Nanobody variants against a bacterial nucleotidyltransferase family protein

A surface built mostly from loops offers a binder an awkward mixture: exposed backbone groups that need well-aimed hydrogen bonds, prolines and alanines that provide only small nonpolar patches, and charged side chains that are costly to take out of water. That is the problem at this site on a nucleotidyltransferase family protein from Bacteria candidate phyla. All structures and outcomes here are computed rather than measured, with each mutation's effect inferred from how a predicted complex is rated at its interface.

Target sequence: MARHGALVKQGYNRAVARAVRGTPLDQLRRDQLHARDITAVLESLRQRLADEGIAFALIGALALRHYGYVRHTEDIDILTTPEGLERIHARLVGRGFATRGPGLRRSLRETEHQVDIDIVTAGEHAGSPQSPVEYPPPESGAFVDVGGWRLPTLQALVEFKIASGVWGHRVRDLADVQSLIRANGLSEAFAERLAPALRERFLELLRESRLERALE

Starting nanobody: QWQLVESGGGLVQAGGSLRLSCTASGFTFSIRSMGWYRQTAGNEREWVAWISSSGRTVYADSVKGRFTISRDNAKNTVYLQMNSLKPEDTAVYYCAAFSVDPRSGSTKLYWGQGTPVTVSS

Predicted complex (target, then binder):
């Protein structure tokens, strides 16, 4: 997937380097096969991290599924601690995982299935250094246990997505918030639970999601 | 050079209170999340509390409702108010600053030297 830009704008360059050939059915088949690879890598990753005592949570598109919104993703996004990232490099890199380039400590690839894994750490600002949202520790109450996975609460997920969308200029993340609003029936009351710096943007997304609904 | 200096530790009876302080220098404090950790002999440091640059707080379950983390950006200081202390809270307490390398994106923790807290029964 084009990590370098939105899929709709079609993420130029290399990501776009994964050129689609043939019919729409051929593309669907490739997407289905890649989804199986992601599932296999997720299970292996969970087991490896648990065996090493590394705390982590799933974030990004995979967390959306728990809250009723499913969309295609080619990558795994996780949050861990700074100590957890160091242990990943000590115990997993070179043993089924590789960095995707020199100095890229947060960008890994699982080598059997060629699935990319992006890592953020607690204390990092979501989207850009100017963002008002820092990722909290995965052990904290910003995350919940679901079926053997740590996932963000809906409040935390919305905050991460708004911060990434606004300060990281990732339009897909703002669209994801609109989808979460629709899937979970969120209202103005939900904005009051968000960090103050995010409230106005949430209300804007809420109004936009209502306009789309009215036009259906 | 990044420096973190903890103070306020000591001996206190169970049920009592202590307020720890951590004064930071050598970096832009106001944009960094901060944390408190603690360590008992023979064990790894355990996370206790975290505060974002904008003041959002989270706590480990073992201290929730009893401990409060806060910050004063004008004084480059983070605090840990510890109430209803238990003998199990006995540890060396460490202040930590969360740093992100802008080139690599990797997070690194910078630590103070620690302040011991003893809670007697």
């Amino acid at each position: 997937m084009a990590r370098h830009g939105a899929l709709v704008k079609q993420g130029y360059n290399r990501a776009v380097a994964r050129a689609v050939r043939g019919t729409p059915l051929d593309q669907l088949r490739r997407d289905q096969l890649h989804a199986r690879d992601i599932t296999a890598v997720l299970e292996s990753l969970r087991q490896r991290l648990a065996d090493e005592g590394i705390a982590f949570a799933l974030i990004g598109a995979l967390a959306l599924r728990h809250y009723g919104y499913v969309r295609h993703t080619e990558d795994i996004d996780i949050l861990t601690t700074p100590e957890g990232l160091e242990r990943i490099h000590a115990r997993l890199v070179g043993r089924g995982f590789a960095t995707r380039g020199p100095g890229l400590r947060r960008s890994l690839r699982e080598t059997e299935h060629q699935v990319d894994i992006d890592i953020v750490t607690a204390g990092e600002h979501a989207g850009s250094p100017q963002s008002p949202v820092e990722y909290p520790p995965p052990e904290s109450g910003a995350f919940v246990d679901v079926g053997g996975w740590r996932l963000p609460t809906l409040q935390a997920l919305v905050e991460f997505k708004i911060a990434s969308g606004v300060w990281g200029h990732r339009v897909r993340d703002l669209a994801d918030v609109q989808s979460l609003i629709r899937a979970n029936g969120l209202s103005e009351a939900f904005a009051e639970r968000l960090a103050p710096a995010l409230r106005e943007r949430f209300l804007e997304l809420l109004r936009e999601s209502r306009l789309e609904r009215a036009l259906e | 050079q990044w420096q973190l200096v903890e103070s306020g530790g000591g001996l206190v009876q169970a049920g009592g209170s202590l307020r720890l302080s951590c004064t930071a220098s050598g970096f832009t404090f106001s944009i960094r999340s901060m944390g408190w950790y603690r360590q008992t002999a023979g064990n790894e440091r355990e996370w206790v509390a975290w505060i974002s640059s904008s003041g959002r707080t989270v706590y480990a379950d073992s201290v929730k409702g009893r401990f409060t983390i806060s910050r004063d950006n004008a004084k480059n200081t983070v605090y840990l108010q510890m109430n209803s202390l238990k003998p199990e809270d006995t540890a060396v307490y460490y202040c930590a600053a969360f740093s992100v390398d802008p080139r690599s994106g990797s997070t690194k923790l910078y630590w103070g030297q620690g302040t011991p807290v003893t809670v007697s029964s």

Numbering runs sequentially along each chain and follows no antibody scheme. Every mutation is in the binder, and each mutant is made from and compared with the running best, initially the starting nanobody.

Mutant 1. Ser33Arg in CDR1, with Phe98Pro and Gly105Ala in CDR3, is predicted to be very harmful. In the running best, Ser33 and Gly105 make backbone hydrogen bonds to target Glu134 and Arg106 respectively, while Phe98 lies against target Pro82, Ala122 and Gly123. The mutant cannot be placed reliably. Proline removes an aromatic ring and constrains the backbone, but any of the mutations could be responsible.

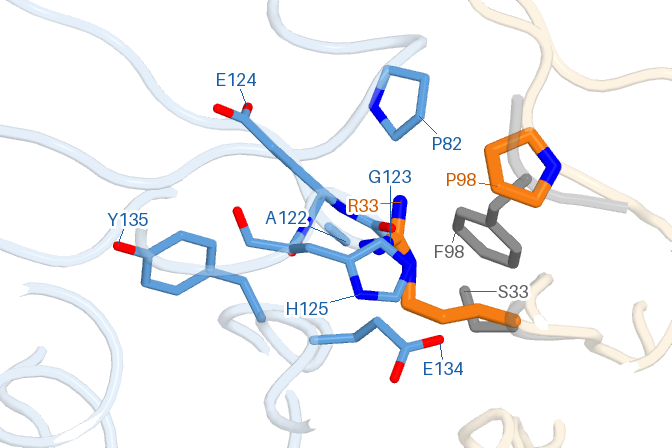
Ser33Arg and Phe98Pro are laid onto the earlier pose, with old side chains gray, new ones orange, and target residues including Pro82, Ala122 and Glu134 blue. Dashes in these pictures mark polar contacts in a single prediction; the text counts only contacts that most of the models share.

Mutant 2. Combining Arg56Tyr in CDR2 with Ser106Glu and Thr107Ile in CDR3 is predicted to be severely harmful. Tyrosine cannot reproduce the salt bridge from Arg56 to target Glu159, and isoleucine lacks the hydroxyl of Thr107, a residue that hydrogen-bonds to target Thr121. Those polar contacts may matter, though no dependable complex emerges to show it.

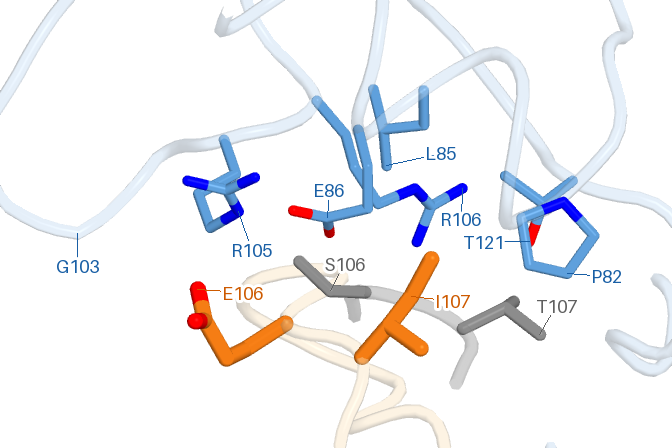
Thr107Ile and Ser106Glu appear with target Pro82, Arg105, Arg106 and Thr121.

Mutant 3. Phe98Ser, Ser106Glu and Thr107Asn, all in CDR3, are together predicted to be very harmful. Phe98 and Thr107 both rest on target Pro82 beforehand, whereas Ser106 only grazes the target. More polar replacements plausibly cover that proline less well, but the mutant's binding position is too uncertain to confirm this.

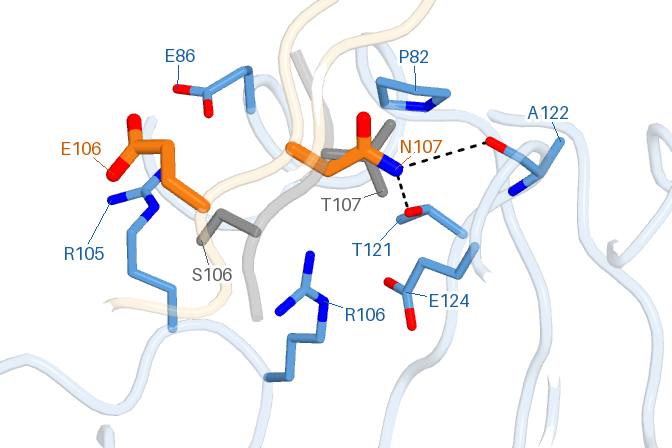
Thr107Asn and Ser106Glu are shown with target Pro82, Glu86, Arg105 and Thr121.

Mutant 4. Arg32Gly in CDR1, with Ser104Gly and Ser106Arg in CDR3, is predicted to be very helpful, and this becomes the running best. Local contacts do not explain the gain: position 32 still just brushes target Glu134, Gly104 has no stable partner, and the binder's new Arg106 sits near the like charge of target Arg105. Elsewhere, binder Trp111 gains a hydrogen bond to target Glu83, while binder Ile31 and Glu44 lose their bonds to target His125 and Arg87. The nanobody may settle differently as a whole.

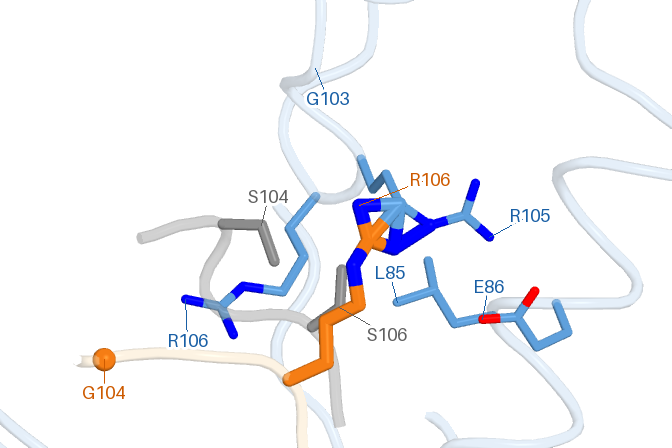
Ser106Arg and Ser104Gly are drawn beside target Leu85, Gly103, Arg105 and Arg106.

Mutant 5. On its own, Ser33Thr in CDR1 is predicted to be highly harmful. Ser33 makes a backbone hydrogen bond to target Glu134, and with threonine no reliable placement is found. Since threonine adds only a methyl group, the likely explanation is that branching next to the backbone crowds this spot or disturbs its geometry.

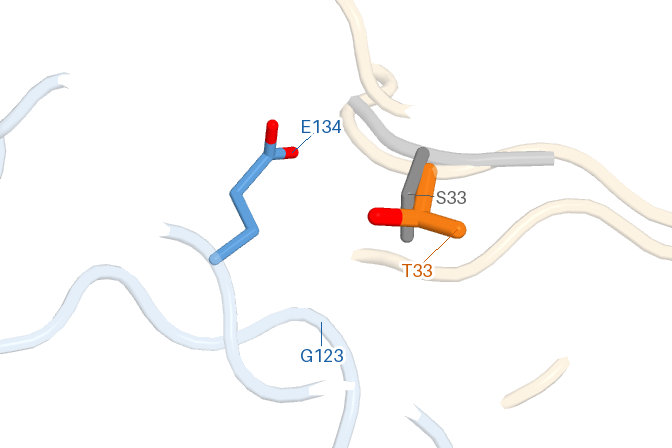
Ser33Thr is overlaid on the earlier pose beside target Gly123 and Glu134.

Mutant 6. Ser33Asp, Val58Thr and Gly105Ile, one in each CDR, are predicted to be very harmful as a set. The complex is uncertain, but in the previous arrangement aspartate would bring negative charge toward target Glu134, and threonine would put a hydroxyl where Val58 meets target Gly141. Either could contribute, as could lost flexibility at binder position 105.

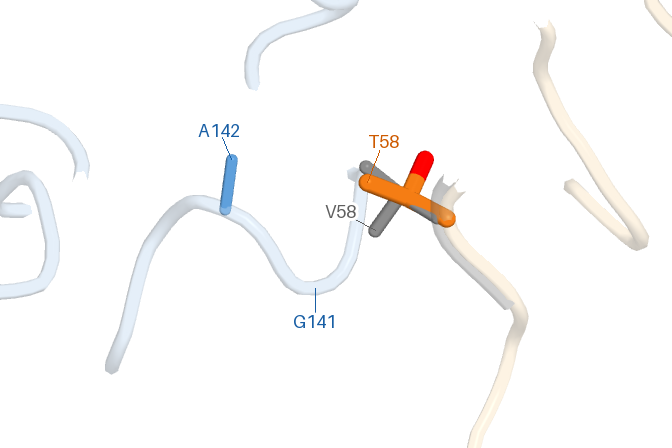
Val58Thr is superimposed on the earlier pose near target Gly141 and Ala142.

Mutant 7. Val58Tyr in CDR2 is predicted to be helpful and is carried forward. Valine rests only on target Gly141, whereas tyrosine also reaches target Pro136 and Ala142 and hydrogen-bonds to Gln155. Binder Ser54 additionally gains a hydrogen bond to the backbone of target Pro132. The larger side chain probably helps by covering more of a nonpolar patch.

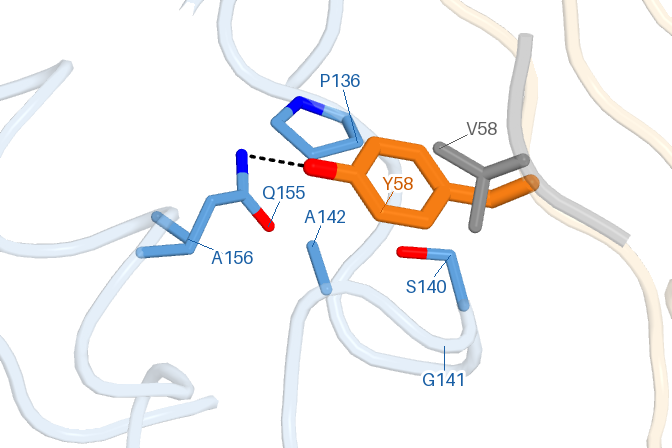
Val58Tyr is shown among target Pro136, Gly141, Ala142 and Gln155.

Mutant 8. The CDR3 mutation Val100Ile is predicted to be harmless but brings no gain, so valine stays. A glancing contact with target Gly123 gives way to an equally light one with His125, suggesting that the extra carbon finds little surface to bury.

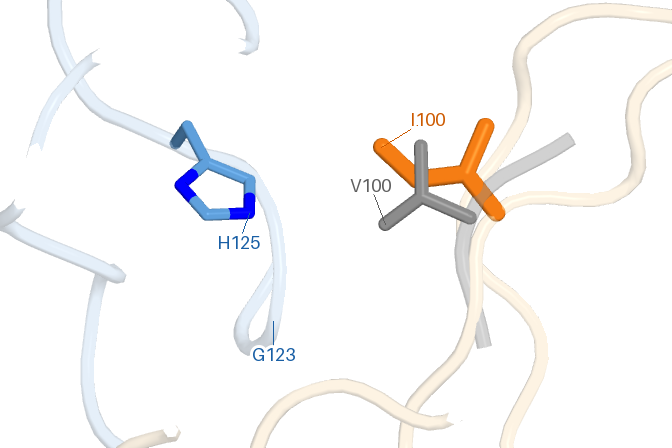
Val100Ile appears beside target Gly123 and His125.

Mutant 9. Gly32Arg in CDR1, joined by Phe98Asn and Val100Tyr in CDR3, is predicted to be strongly harmful. Asn98 hydrogen-bonds to the backbone of target Ala122 but gives up the ring's contact with Pro82. Tyr100 leans on target Glu124, and Arg32 finds no lasting partner. Meanwhile, binder Ser33 loses its bond to target Glu134, and binder Trp50 no longer lies against target Glu134 and Tyr135. The new contacts apparently cannot offset these losses.

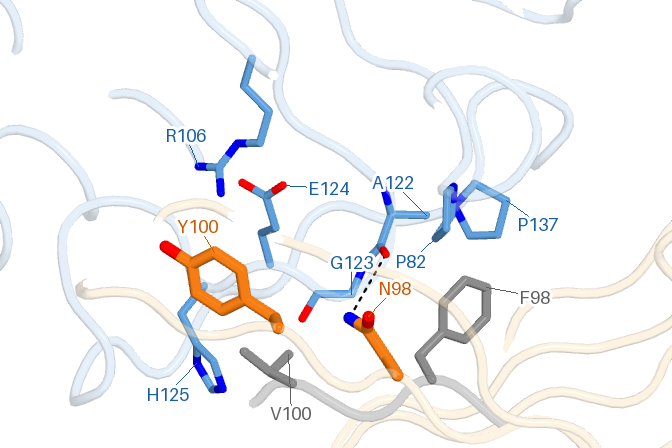
Phe98Asn and Val100Tyr are drawn with target Pro82, Ala122, Gly123 and Glu124.

Mutant 10. Ser54Thr in CDR2, with the CDR3 reversions Gly104Ser and Arg106Ser, is predicted to be helpful, and all three enter the running best. Thr54 keeps the hydrogen bond to the backbone of target Pro132 and adds packing against that proline. Ser104 makes a backbone hydrogen bond to target Arg106, and Ser106 removes the positive charge beside target Arg105. Binder Val100 now meets target His125, while binder Thr107 leaves target Pro82 and engages Ala122 and Glu124. Each mutation has a plausible benefit, but their shares cannot be separated.

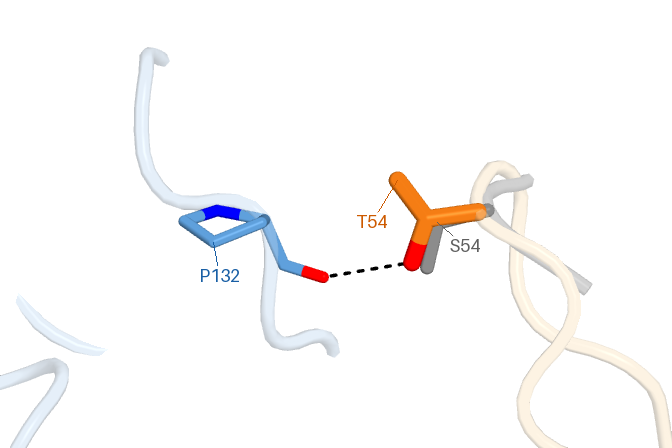
Ser54Thr is shown next to target Pro132.

Mutant 11. In CDR2, Tyr58His is predicted to be harmful. Histidine retains contact with target Pro136 and Ala142 but loses Gly141 and the hydrogen bond to Gln155. Its smaller, more polar ring is probably a poorer cover for this largely nonpolar patch.

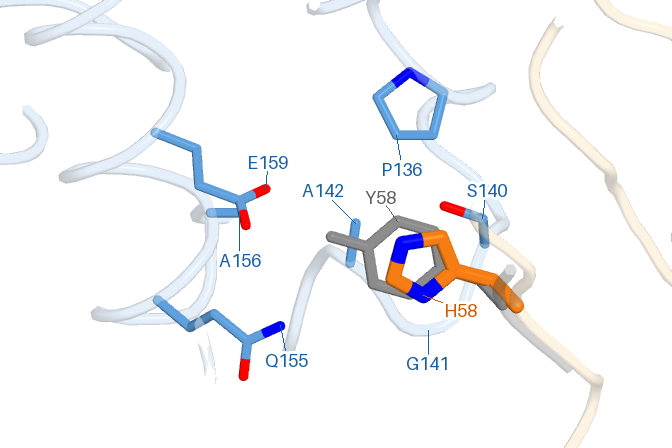
Tyr58His appears with target Pro136, Gly141, Ala142 and Gln155.

Mutant 12. Arg56Gly in CDR2, plus Gly105Ile and Ser106Glu in CDR3, is predicted to be harmful. Glycine forfeits the salt bridge to target Glu159 and a hydrogen bond to the backbone of target Arg193, and binder Thr54 loses its hold on target Pro132. Ile105 hardly engages the target. Glu106 forms a salt bridge with target Arg105 but also approaches target Glu86, so repulsion may cancel some of that attraction.

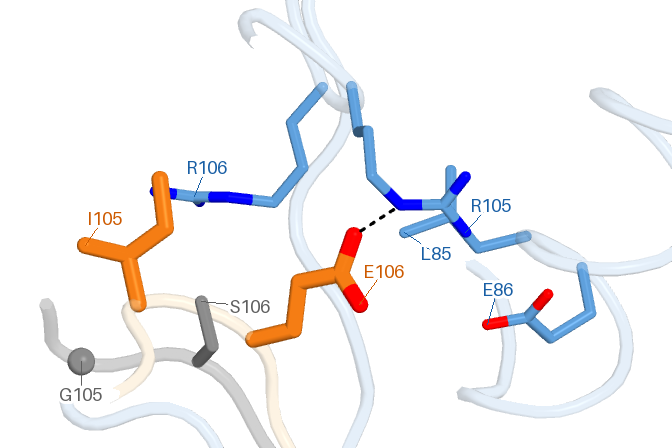
Ser106Glu and Gly105Ile are drawn near target Leu85, Glu86, Arg105 and Arg106.

Mutant 13. Lys108Ser in CDR3 is predicted to be harmless, a neutral change that is not kept. Both side chains merely skim target Pro82, so neither the length nor the charge of lysine seems important here.

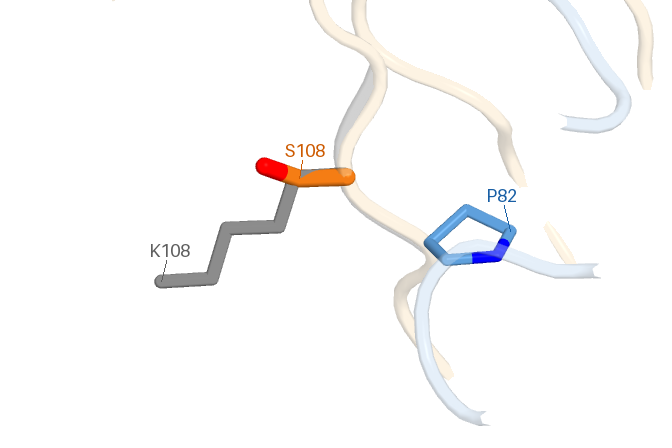
Lys108Ser is shown with target Pro82.

Mutant 14. Together, Ser53Trp in CDR2 and Thr107Asn and Leu109Ile in CDR3 are predicted to be very harmful. Asn107 and Ile109 preserve their predecessors' contacts. Trp53 keeps the backbone hydrogen bond to target Glu134 but loses serine's additional bond to it, and binder Val100 and Ser104 disengage from target His125 and Arg106. Replacing a small hydroxyl side chain with a bulky indole is a reasonable suspect, although it is not tested alone.

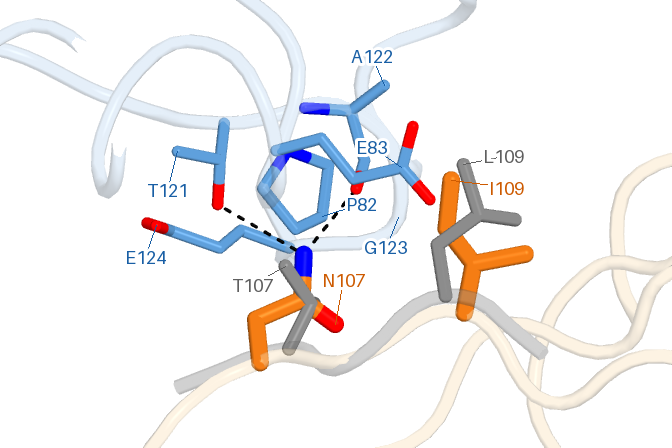
Thr107Asn and Leu109Ile appear among target Pro82, Thr121, Ala122 and Glu124.

Mutant 15. The consecutive CDR3 mutations Ser104Glu, Gly105His and Ser106Trp are predicted to be harmful. The backbone hydrogen bond to target Arg106 passes from Ser104 to His105, leaving Glu104 unpaired, and Trp106 spreads over target Leu85, Arg105 and Arg106. Binder Val100 loses target His125. The added packing brings no net benefit, perhaps because the loop must rearrange to hold larger residues.

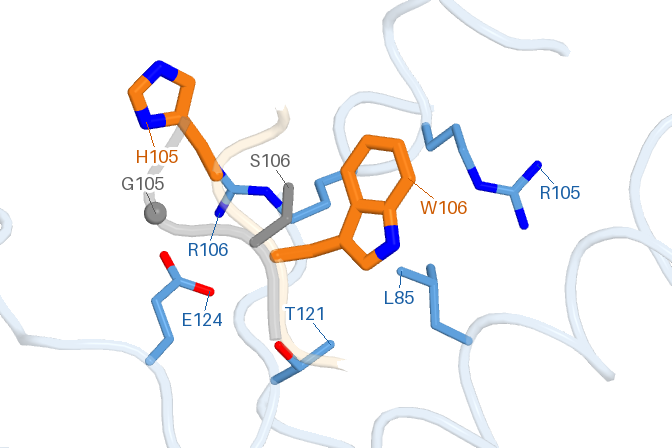
Ser106Trp and Gly105His are shown beside target Leu85, Arg105 and Arg106.

Mutant 16. Ser52Arg, Arg56Lys and Tyr59Phe, all in CDR2, are predicted to be severely harmful. Ser52 and Tyr59 make only faint contact with target Glu134 and Gly141 beforehand, while Arg56 bonds to both target Glu159 and the backbone of Arg193. Arginine may not fit at position 52, and lysine may not bridge both partners despite keeping the charge. Without a trustworthy model of the complex, both ideas remain tentative.

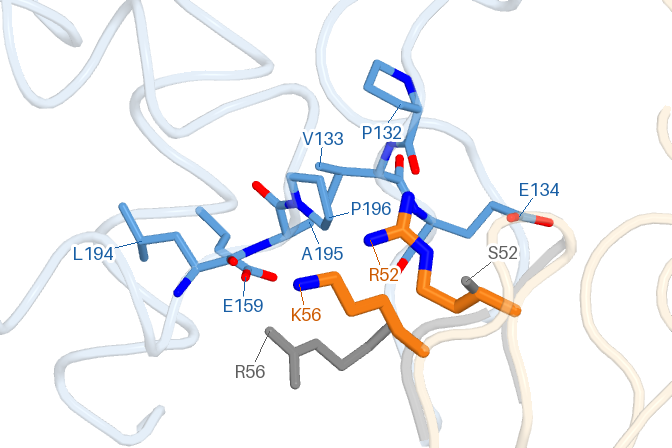
Arg56Lys and Ser52Arg are laid onto the earlier pose near target Pro132, Glu134 and Glu159.

Mutant 17. Ser53His in CDR2, accompanied by Pro102Tyr and Leu109His in CDR3, is predicted to be very harmful. The mutated residues' contacts do not explain this: His53 retains its hydrogen bonds to target Glu134 and adds packing, Tyr102 settles against target Pro129, and His109 gains a hydrogen bond to target Glu83. The cost may lie elsewhere, since binder Val100, Ser104 and Thr107 lose their respective contacts with target His125, Arg106 and Ala122.

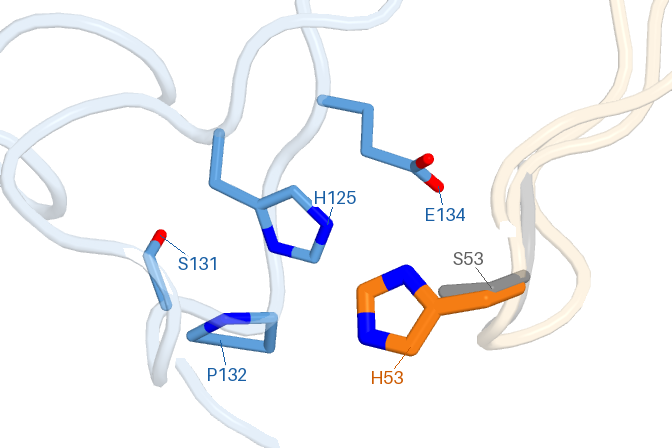
Ser53His is drawn with target His125, Ser131, Pro132 and Glu134.

Mutant 18. Tyr58Ile in CDR2 is predicted to be harmless, essentially level with the running best, which keeps tyrosine. Isoleucine covers target Pro136 and Gly141 without the contacts to Ala142 and Gln155, and binder Thr54 releases target Pro132. This suggests that position 58 needs sufficient hydrophobic reach more than an aromatic ring or a hydrogen bond.

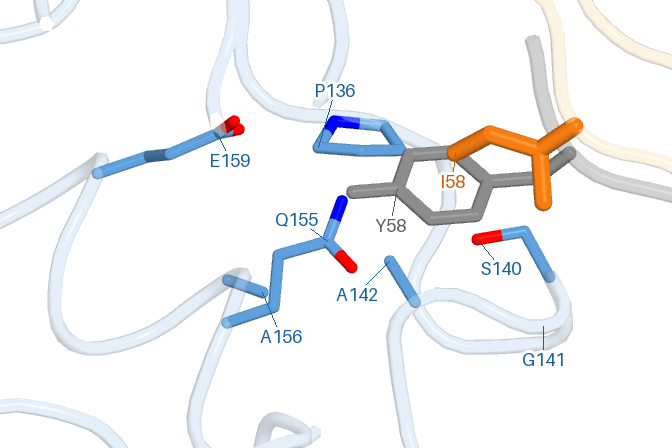
Tyr58Ile appears among target Pro136, Gly141, Ala142 and Gln155.

The best design overall is mutant 10, whose interface is confidently modelled and predicted to be far better than the starting one. It differs from the start by Arg32Gly, Ser54Thr and Val58Tyr, of which only Val58Tyr is tested alone.

Final nanobody: QWQLVESGGGLVQAGGSLRLSCTASGFTFSIGSMGWYRQTAGNEREWVAWISSTGRTYYADSVKGRFTISRDNAKNTVYLQMNSLKPEDTAVYYCAAFSVDPRSGSTKLYWGQGTPVTVSS

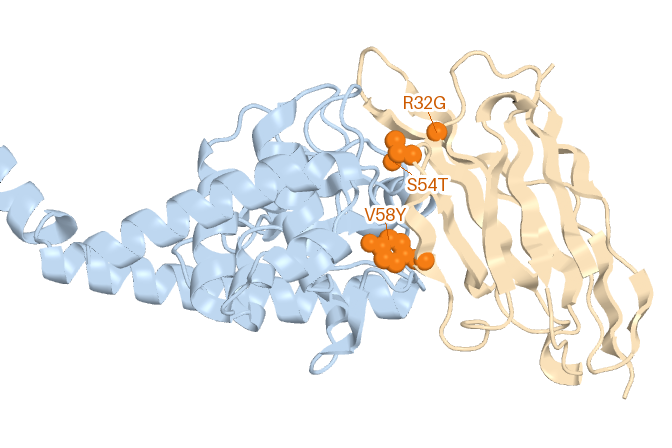
The whole final complex shows the target in pale blue and the binder in pale orange, with side chains that differ from the start as orange spheres.

The predictions favor a binder that meets target Glu134 with small residues, Ser33 and Ser53, while binder Trp50 and Trp47 cover the target loop from Glu134 to Gly141. Position 58 does best with a sizeable hydrophobic side chain, tyrosine or isoleucine, spanning target Pro136 and Gly141. With less certainty, because the evidence comes from combined mutations, the predictions also favor binder Gly32, Thr54 against target Pro132, and Arg56 paired with target Glu159.

Across the rest of the site, the favored design sets nonpolar Phe98 and Leu109 against target Pro82 and Val100 against target His125. Hydrogen bonds run from binder Thr107 to target Thr121 and Ala122, from binder Ser104 to target Arg106, and from binder Trp111 to target Glu83. The binder tolerates isoleucine at 100 and serine at 108. The predictions argue most directly against threonine at 33 and histidine at 58, and more tentatively against bulk at 52 and 53, removing the ring at 98, or filling 104 to 106 with large side chains, even when these add contacts of their own.